# Nanobody design review: brain fatty acid-binding protein from Autobranchia

The surface this nanobody covers on brain fatty acid-binding protein from Autobranchia combines largely hydrophobic helices, strands bearing lysines, and a loop with exposed backbone.

Target sequence: MSLVGKWEFVSADNLDQYMESTGVPEALREVARNSKPSMDIVQSGDSWSIKTTVGETVKDTTFKIGEEFESKSLTGQNLKCIVTMEGDKMTEVQTAGDVKVVITREVAGNELVSKMAFGSVVAVVKFAKA

Starting nanobody: QLQLVESGGGLVQPGGSLRLSCEASGFTVSRNYMAWYRQAPGKQRELVAVILRNGYTGYADSVKGRFTISRDNAKNTVYLQMNSLRPEDTAIYYCAKFEIFGITTADIYWGKGTPVTVSS

The predicted pose of the binder on its target:
């Protein structure tokens, strides 16, 4: 099932433990857990765009499968990111030195399930098709 | 156009204090998330303190109880009061304006930095 389309936030599980394990201060954790983002995902060949909306703020992240791009963590660390696809499952690997986060995105039924893993700590964020 | 100008850095003995200032232009500090970061030689920039739009503050564990972030809305300025300074606080300190997108990412605009050296 395709990740392409518009997705509205449903829920987040284990998010506080994930953010704590990655060093996010309490004040920023409170902001993040109340953000309730939506996503608009577009694909053209191996080029992808994920447009994330929180309130009035919009961020468009574009990348190509297999090509490294940069992002910033909640605490402002520079992340090197690579996205791969295995069927309809998207895997994003984010690194800063020896620190590694793995994010997977896949559709289950009518939900996009995003899992964010740092070591043994996994957060699960779910979105519904808009 | 956005500008962040840090000042107040310098050389100080261990146990001493410094107050850093960050004067902003091109935007209103009270309507944004503002922060102080620092970068020690050979290390990545790390978050030190944050002040949210509503005035709520947060600190890295290494500076809790010693550093205080504040702002003066009339002067469009953010401050970092640094007390009980230690040699490991030696770094270039950067003022930053940032936004959080979704759950995992941020956009950050940094100033030019002000150096702080803590040594005997």
């Amino acid at each position: 099932m395709s990740l392409v389309g518009k997705w509205e936030f449903v829920s987040a599980d284990n998010l506080d433990q994930y953010m704590e394990s990655t060093g996010v201060p309490e004040a920023l954790r409170e902001v993040a857990r109340n953000s309730k983002p939506s996503m608009d995902i577009v694909q053209s060949g191996d080029s992808w765009s994920i447009k994330t909306t929180v309130g009035e703020t919009v961020k468009d992240t574009t990348f190509k499968i297999g090509e490294e791009f940069e992002s910033k963590s909640l605490t402002g660390q520079n992340l090197k990111c690579i996205v791969t696809m295995e069927g309809d499952k998207m895997t994003e690997v984010q690194t800063a030195g020896d620190v590694k986060v793995v994010i997977t995105r896949e559709v289950a039924g009518n939900e996009l399930v995003s899992k964010m893993a740092f070591g043994s700590v996994v957060a699960v964020v779910k979105f519904a098709k808009a | 156009q956005l500008q962040l100008v840090e000042s107040g850095g310098g050389l100080v003995q261990p146990g001493g204090s410094l107050r850093l200032s960050c004067e902003a232009s091109g935007f209103t500090v009270s309507r944004n998330y503002m922060a102080w970061y620092r970068q020690a030689p050979g290390k990545q920039r790390e978050l030190v303190a944050v002040i949210l739009r509503n005035g709520y503050t947060g600190y890295a564990d290494s500076v809790k109880g010693r550093f205080t972030i504040s702002r003066d809305n009339a002067k469009n300025t953010v401050y970092l009061q640094m007390n009980s300074l230690r040699p490991e606080d030696t770094a270039i300190y950067y003022c930053a304006k940032f936004e959080i997108f979704g759950i995992t990412t941020a956009d950050i605009y940094w100033g030019k930095g002000t150096p702080v050296t803590v040594s005997s």

All structures and mutation effects here are inferred from computational predictions, not measured. Residues are numbered sequentially along each chain rather than by an antibody scheme, and every mutation is in the binder.

## CDR2 and CDR3 against the helices and strands

The first mutant combines p.Tyr56Trp and p.Tyr59Arg in CDR2 with p.Ile103Val in CDR3. Tyr56 has no steady partner, Tyr59 grazes target Pro25, and Ile103 rests on target Leu15 and Val125. Predicted binding is about the same, so the starting design stays. Trp56 meets target Glu30, Arg59 brushes Ala27, and Val103 trades Val125 for Met116, with no evident net benefit.

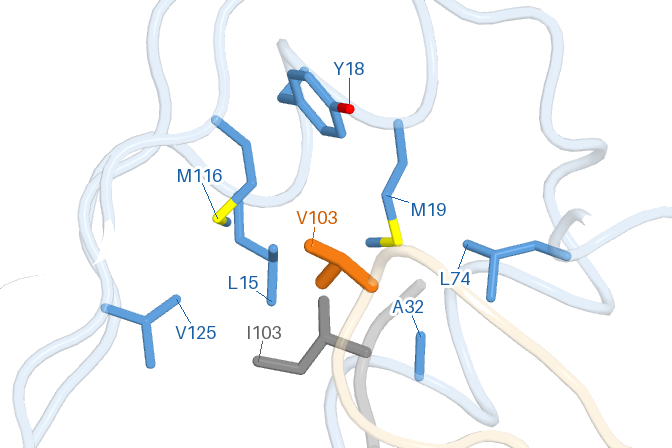
The p.Ile103Val site near target Leu15, Met116 and Val125, with the old side chain gray, the new one orange and target residues blue. These views use one predicted model apiece and draw its polar contacts as dashes; the description keeps to bonds found in a majority of the models.

Next, p.Tyr56Arg alone replaces the unengaged tyrosine. This mutant is predicted to bind more tightly and becomes the best design so far. Arg56 forms a salt bridge with target Glu30, which probably outweighs the loss of the one between binder Asp107 and target Lys59.

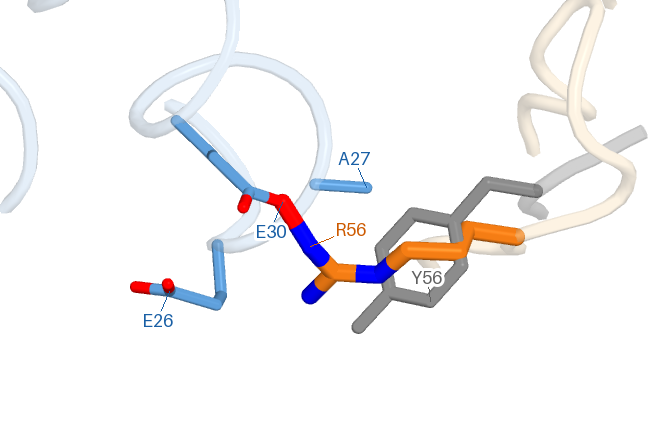
The p.Tyr56Arg site with target Glu26, Ala27 and Glu30.

The mutations p.Val50Phe, p.Phe101His and p.Thr104Asp come together. Val50 in CDR2 touches target Leu28, Phe101 spreads across target Thr52, Val54 and Thr57 to Lys59, and Thr104 hydrogen-bonds to the backbone of target Lys72. The modelled interaction gets weaker. Phe50 adds target Ala27, His101 keeps only Lys59, and Asp104 sits against Met116. Lost strand coverage or a charge in nonpolar surroundings could be responsible.

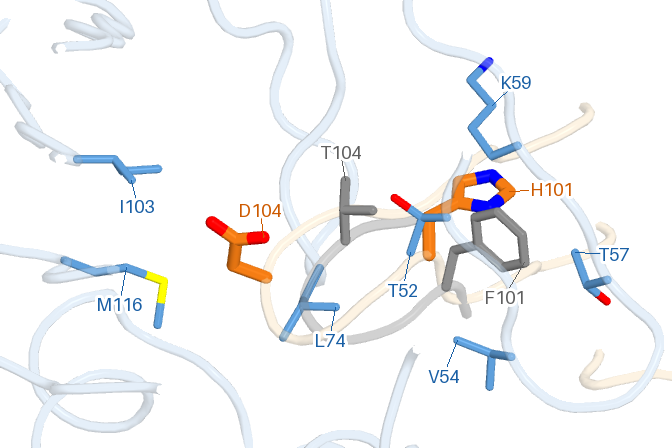
The p.Phe101His and p.Thr104Asp sites with target Val54, Lys59 and Met116.

Within CDR3, p.Phe98Met, p.Ile100Pro and p.Thr105Gln are combined. Phe98 touches target Leu28, Ile100 touches Leu28, Val31 and Leu74, and Thr105 hydrogen-bonds to the target backbone at Ser73 and Leu74. The mutant comes out ahead in the prediction, and all three mutations are kept. In a shifted pose, Met98 spans target Leu28 and Leu74, Pro100 makes only glancing contacts, and Gln105 hydrogen-bonds to target Ser71. The loop may fit better, though no single mutation can be credited.

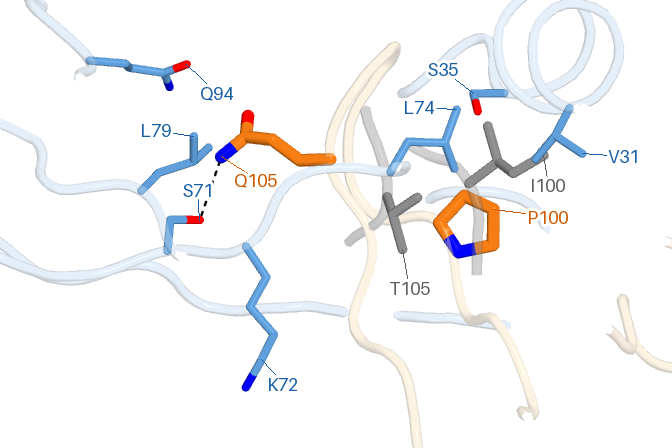
The p.Thr105Gln and p.Ile100Pro sites near target Val31, Ser71 and Leu74, with the old binder laid onto the new pose.

With p.Ile103Pro, the binder gives up a side chain lying against target Leu15, Pro37 and Val125. The modelled interface improves, making this the best design so far. The pose moves again: Pro103 nestles against target Leu15, Met19 and Met116, and framework Leu47 gains a backbone hydrogen bond with target Thr75. Proline may hold the loop in a shape suited to this hydrophobic patch.

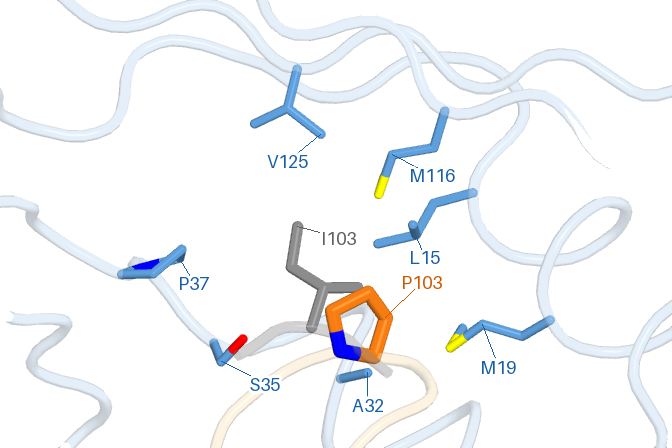
The p.Ile103Pro site among target Leu15, Met19, Pro37 and Met116.

## Around target Leu28 and Leu74

The mutation p.Met98Glu replaces the methionine between target Leu28 and Leu74. It is expected to hurt greatly. Glu98 only skims the leucines, and binder Tyr37 loses its hydrogen bond to the backbone of target Leu74. The likely cost is placing a carboxylate where nothing compensates for lost water.

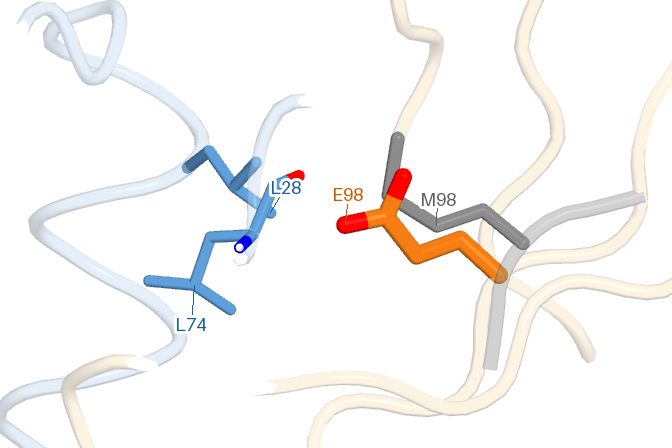
The p.Met98Glu site with target Leu28 and Leu74.

In CDR2, p.Val50Ile adds a carbon to the valine resting on target Leu28. Predicted binding is much weaker. Ile50 still reaches that leucine, but binder Tyr33 and Leu52 no longer do, suggesting that the extra bulk props its neighbours away.

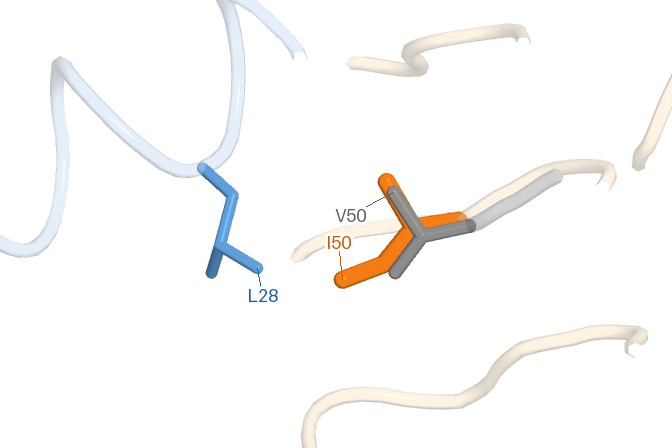
The p.Val50Ile site beside target Leu28.

## CDR3 and the interface rim

The mutation p.Ile108Leu alters a CDR3 side chain lying along target Lys72. The prediction is essentially unchanged, and Ile108 stays. Leucine makes the same contact, so branching seems unimportant here.

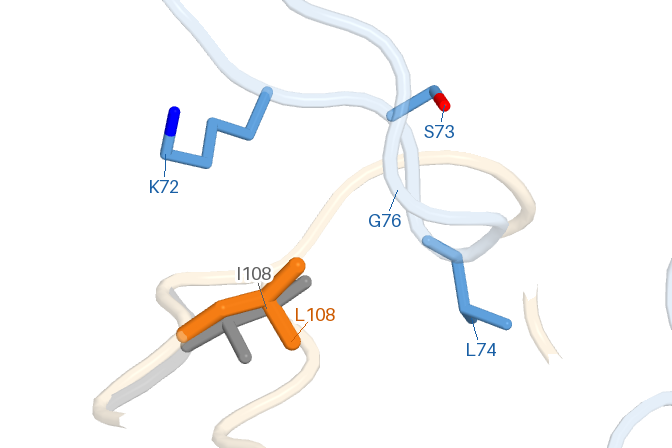
The p.Ile108Leu site with target Lys72, Ser73 and Gly76.

Another mutant joins p.Arg56Lys, p.Thr104Trp and p.Ile108Tyr. Arg56 touches target Ala27 and pairs with Glu30; Thr104 meets target Tyr18, Met19 and Thr22 and shares a backbone hydrogen bond with Leu74; Ile108 touches target Lys72. The modelled interface deteriorates sharply. The salt bridge and backbone bond survive, but Trp104 now faces the target's Ile103, Met116 and Val125, while Tyr108 moves onto target Leu74 to Gly76. Binder Tyr37 and Leu47 lose their hydrogen bonds to that loop, perhaps through crowding by the larger rings.

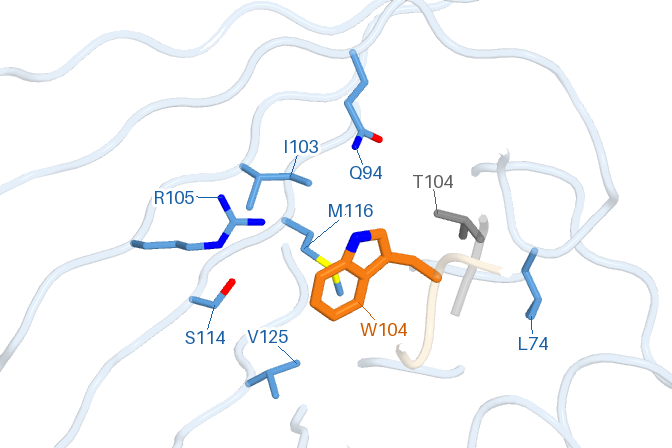
The p.Thr104Trp site with the target's Leu74, Ile103, Met116 and Val125.

Here p.Arg56Lys accompanies p.Gly58Ala and p.Pro103Gly. Arg56 pairs with target Glu30, Gly58 skims Pro25 and Ala27, and Pro103 covers Leu15, Met19 and Met116. The mutant falls far behind in the prediction. The pose shifts, and although Lys56 keeps the salt bridge and Ala58 meets target Ala27, Gly103 hardly engages the target. Losing proline's contacts and rigidity is a plausible cause, but it is not tested alone.

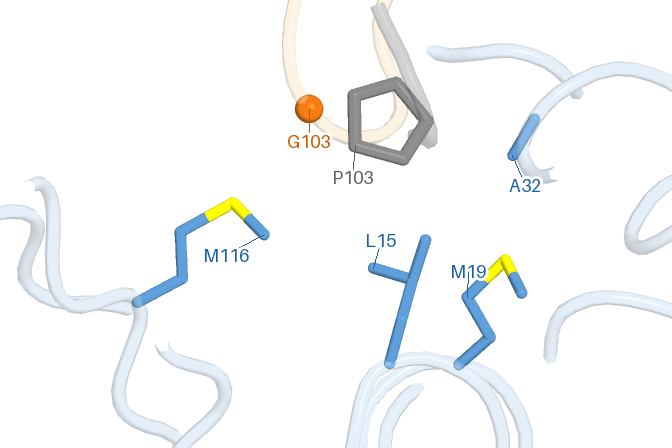
The p.Pro103Gly site with target Leu15, Met19, Ala32 and Met116.

In CDR1, p.Arg31Lys changes a residue with no steady target contact. The modelled interaction holds level, and the mutation is not kept. Lysine finds no partner either, which probably explains the indifference.

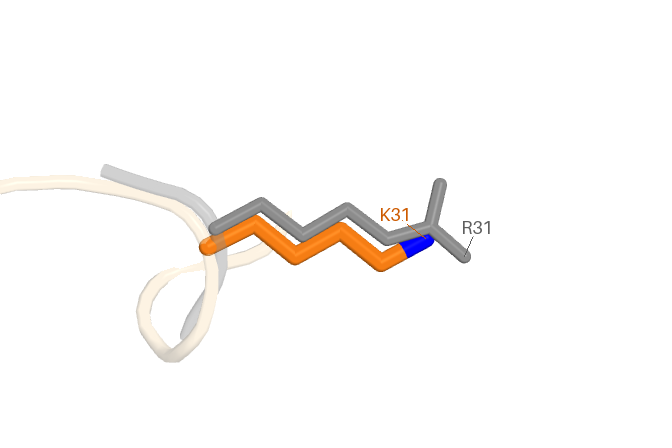
The p.Arg31Lys site, with no target residue close enough to draw.

## The helical face

The mutation p.Leu52Asp replaces a CDR2 leucine that covers target Ala27 and Leu28. This mutant is predicted to bind more weakly. Asp52 has no lasting contact and the pose shifts, as might follow from offering a short, charged group to a nonpolar surface.

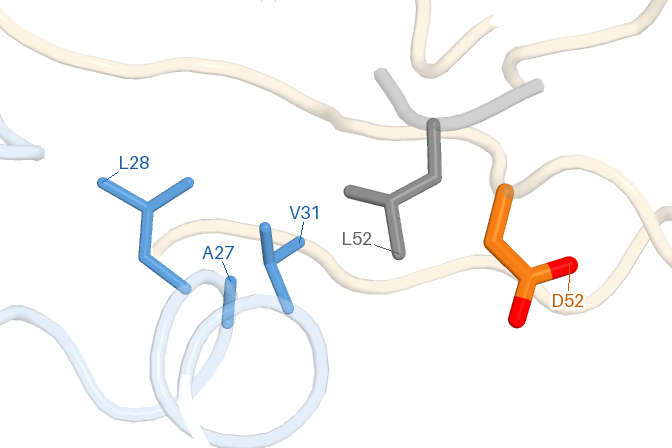
The p.Leu52Asp site with target Ala27, Leu28 and Val31.

With p.Val50Leu, the side chain on target Leu28 grows longer. The modelled interaction becomes far weaker. Leu50 meets target Ala27 instead, and binder Leu47 loses its hold on target Thr75. As with isoleucine, the space appears too tight.

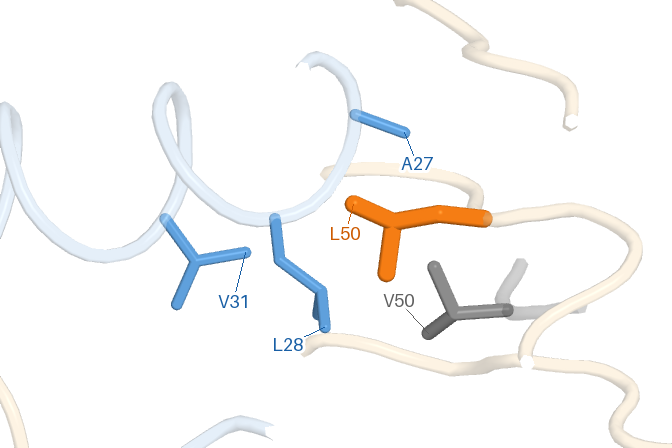
The p.Val50Leu site near target Ala27, Leu28 and Val31.

In CDR3, p.Pro103Met exchanges the ring against target Leu15, Met19 and Met116 for a flexible chain. It is expected to hurt. Met103 reaches target Phe9, Leu15, Pro37 and Val125, much as isoleucine did, while binder Tyr33 and Leu52 leave target Leu28. Loop shape seems to matter more than reach.

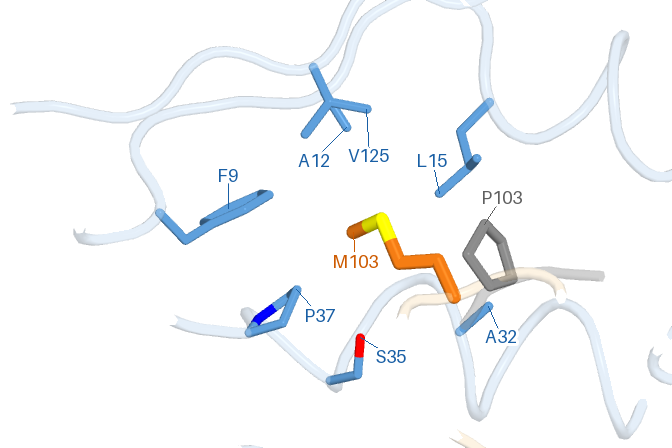
The p.Pro103Met site among target Phe9, Leu15, Pro37 and Val125.

The mutation p.Leu52Phe puts an aromatic ring where leucine touches target Ala27 and Leu28. It comes out behind in the prediction. Phe52 settles on target Glu30 and Val31 instead. Together with the aspartate result, this suggests that the position needs leucine's shape as well as its hydrophobicity.

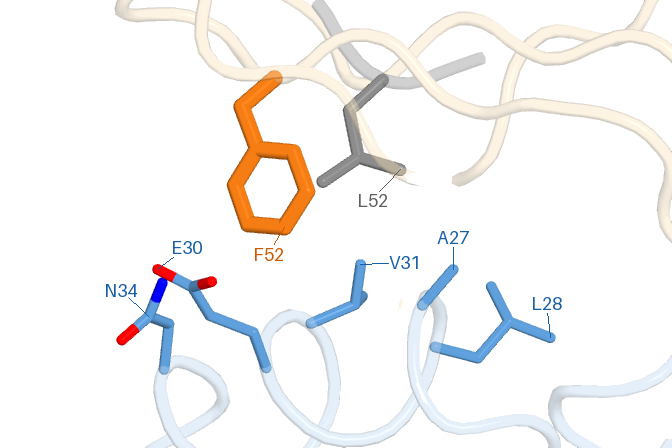
The p.Leu52Phe site with target Leu28, Glu30 and Val31.

Now p.Val50Phe is made alone, again replacing the valine on target Leu28. The modelled interface deteriorates severely. Phe50 touches target Ala27 and Leu28, but the pose shifts and the framework's hydrogen bonds to target Leu74 and Thr75 disappear. Excess bulk would explain every substitution tried here.

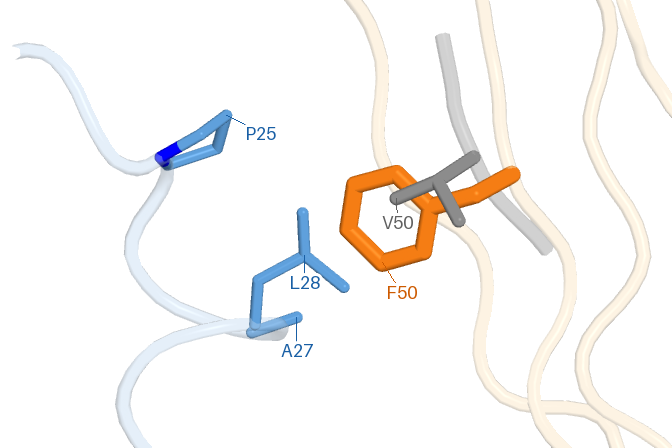
The p.Val50Phe site with target Pro25, Ala27 and Leu28.

## The charged edges

A further mutant carries p.Gly58Arg, p.Ala106Asp and p.Asp107Ser. Gly58 lies lightly against target Pro25 and Ala27, Ala106 touches target Leu74 and shares a backbone hydrogen bond with Lys72, and Asp107 again has a salt bridge to target Lys59. Predicted binding weakens greatly. In a shifted pose, Arg58 pairs with target Glu30, but Asp106 and Ser107 only graze the strands. The new salt bridge apparently cannot repay the lost anchors, though the individual effects are unresolved.

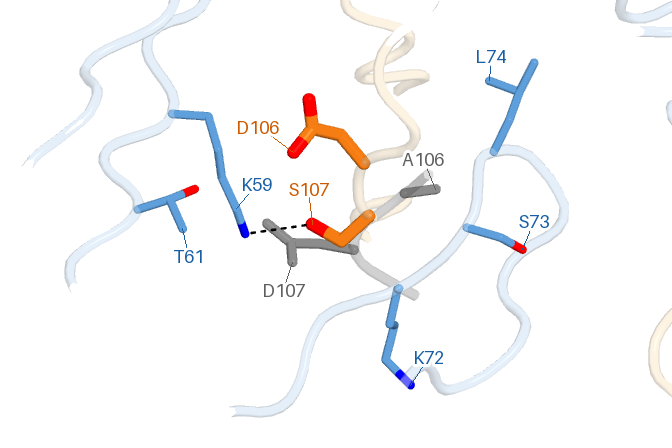
The p.Ala106Asp and p.Asp107Ser sites with target Lys59, Lys72 and Leu74.

## The whole interface

The best design overall carries p.Tyr56Arg, p.Phe98Met, p.Ile100Pro, p.Ile103Pro and p.Thr105Gln. It is predicted to bind far more tightly than the start, with a confidently modelled interface.

Final nanobody: QLQLVESGGGLVQPGGSLRLSCEASGFTVSRNYMAWYRQAPGKQRELVAVILRNGRTGYADSVKGRFTISRDNAKNTVYLQMNSLRPEDTAIYYCAKMEPFGPTQADIYWGKGTPVTVSS

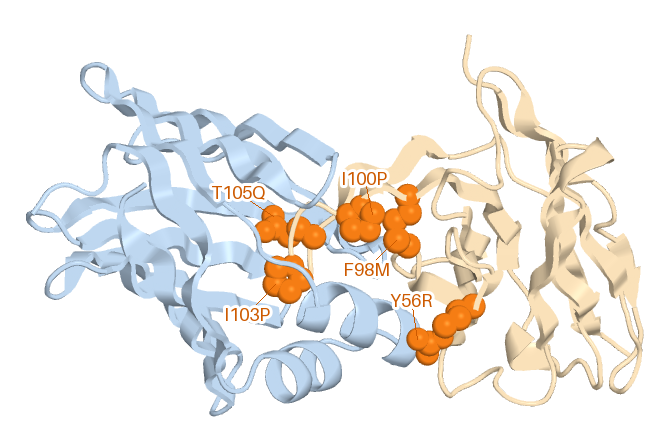
The final complex, with the target pale blue, the binder pale orange and side chains that differ from the start as orange spheres.

The predictions favor a closely fitted nonpolar cluster around target Leu28, made of binder Tyr33, Val50, Leu52 and Met98. They also favor a compact, rigid proline at binder position 103, against target Leu15, Met19 and Met116, and an arginine at position 56 opposite target Glu30. Lysine at 56 keeps that salt bridge but is never assessed alone.

The preferred model also pairs binder Asp107 with target Lys59 and binder Gln105 with target Ser71. Binder Tyr37, Leu47, Thr104 and Ala106 hydrogen-bond to the target backbone between Lys72 and Thr75. None of these contributions is isolated by a single mutation.

Conservative swaps at binder positions 31 and 108 appear neutral. The predictions argue against enlarging Val50, placing an acid at 52 or 98, or putting phenylalanine at 52. Less certainly, since the evidence comes from combined mutations, they disfavor bulk or charge at 104 and disturbing Ala106 and Asp107.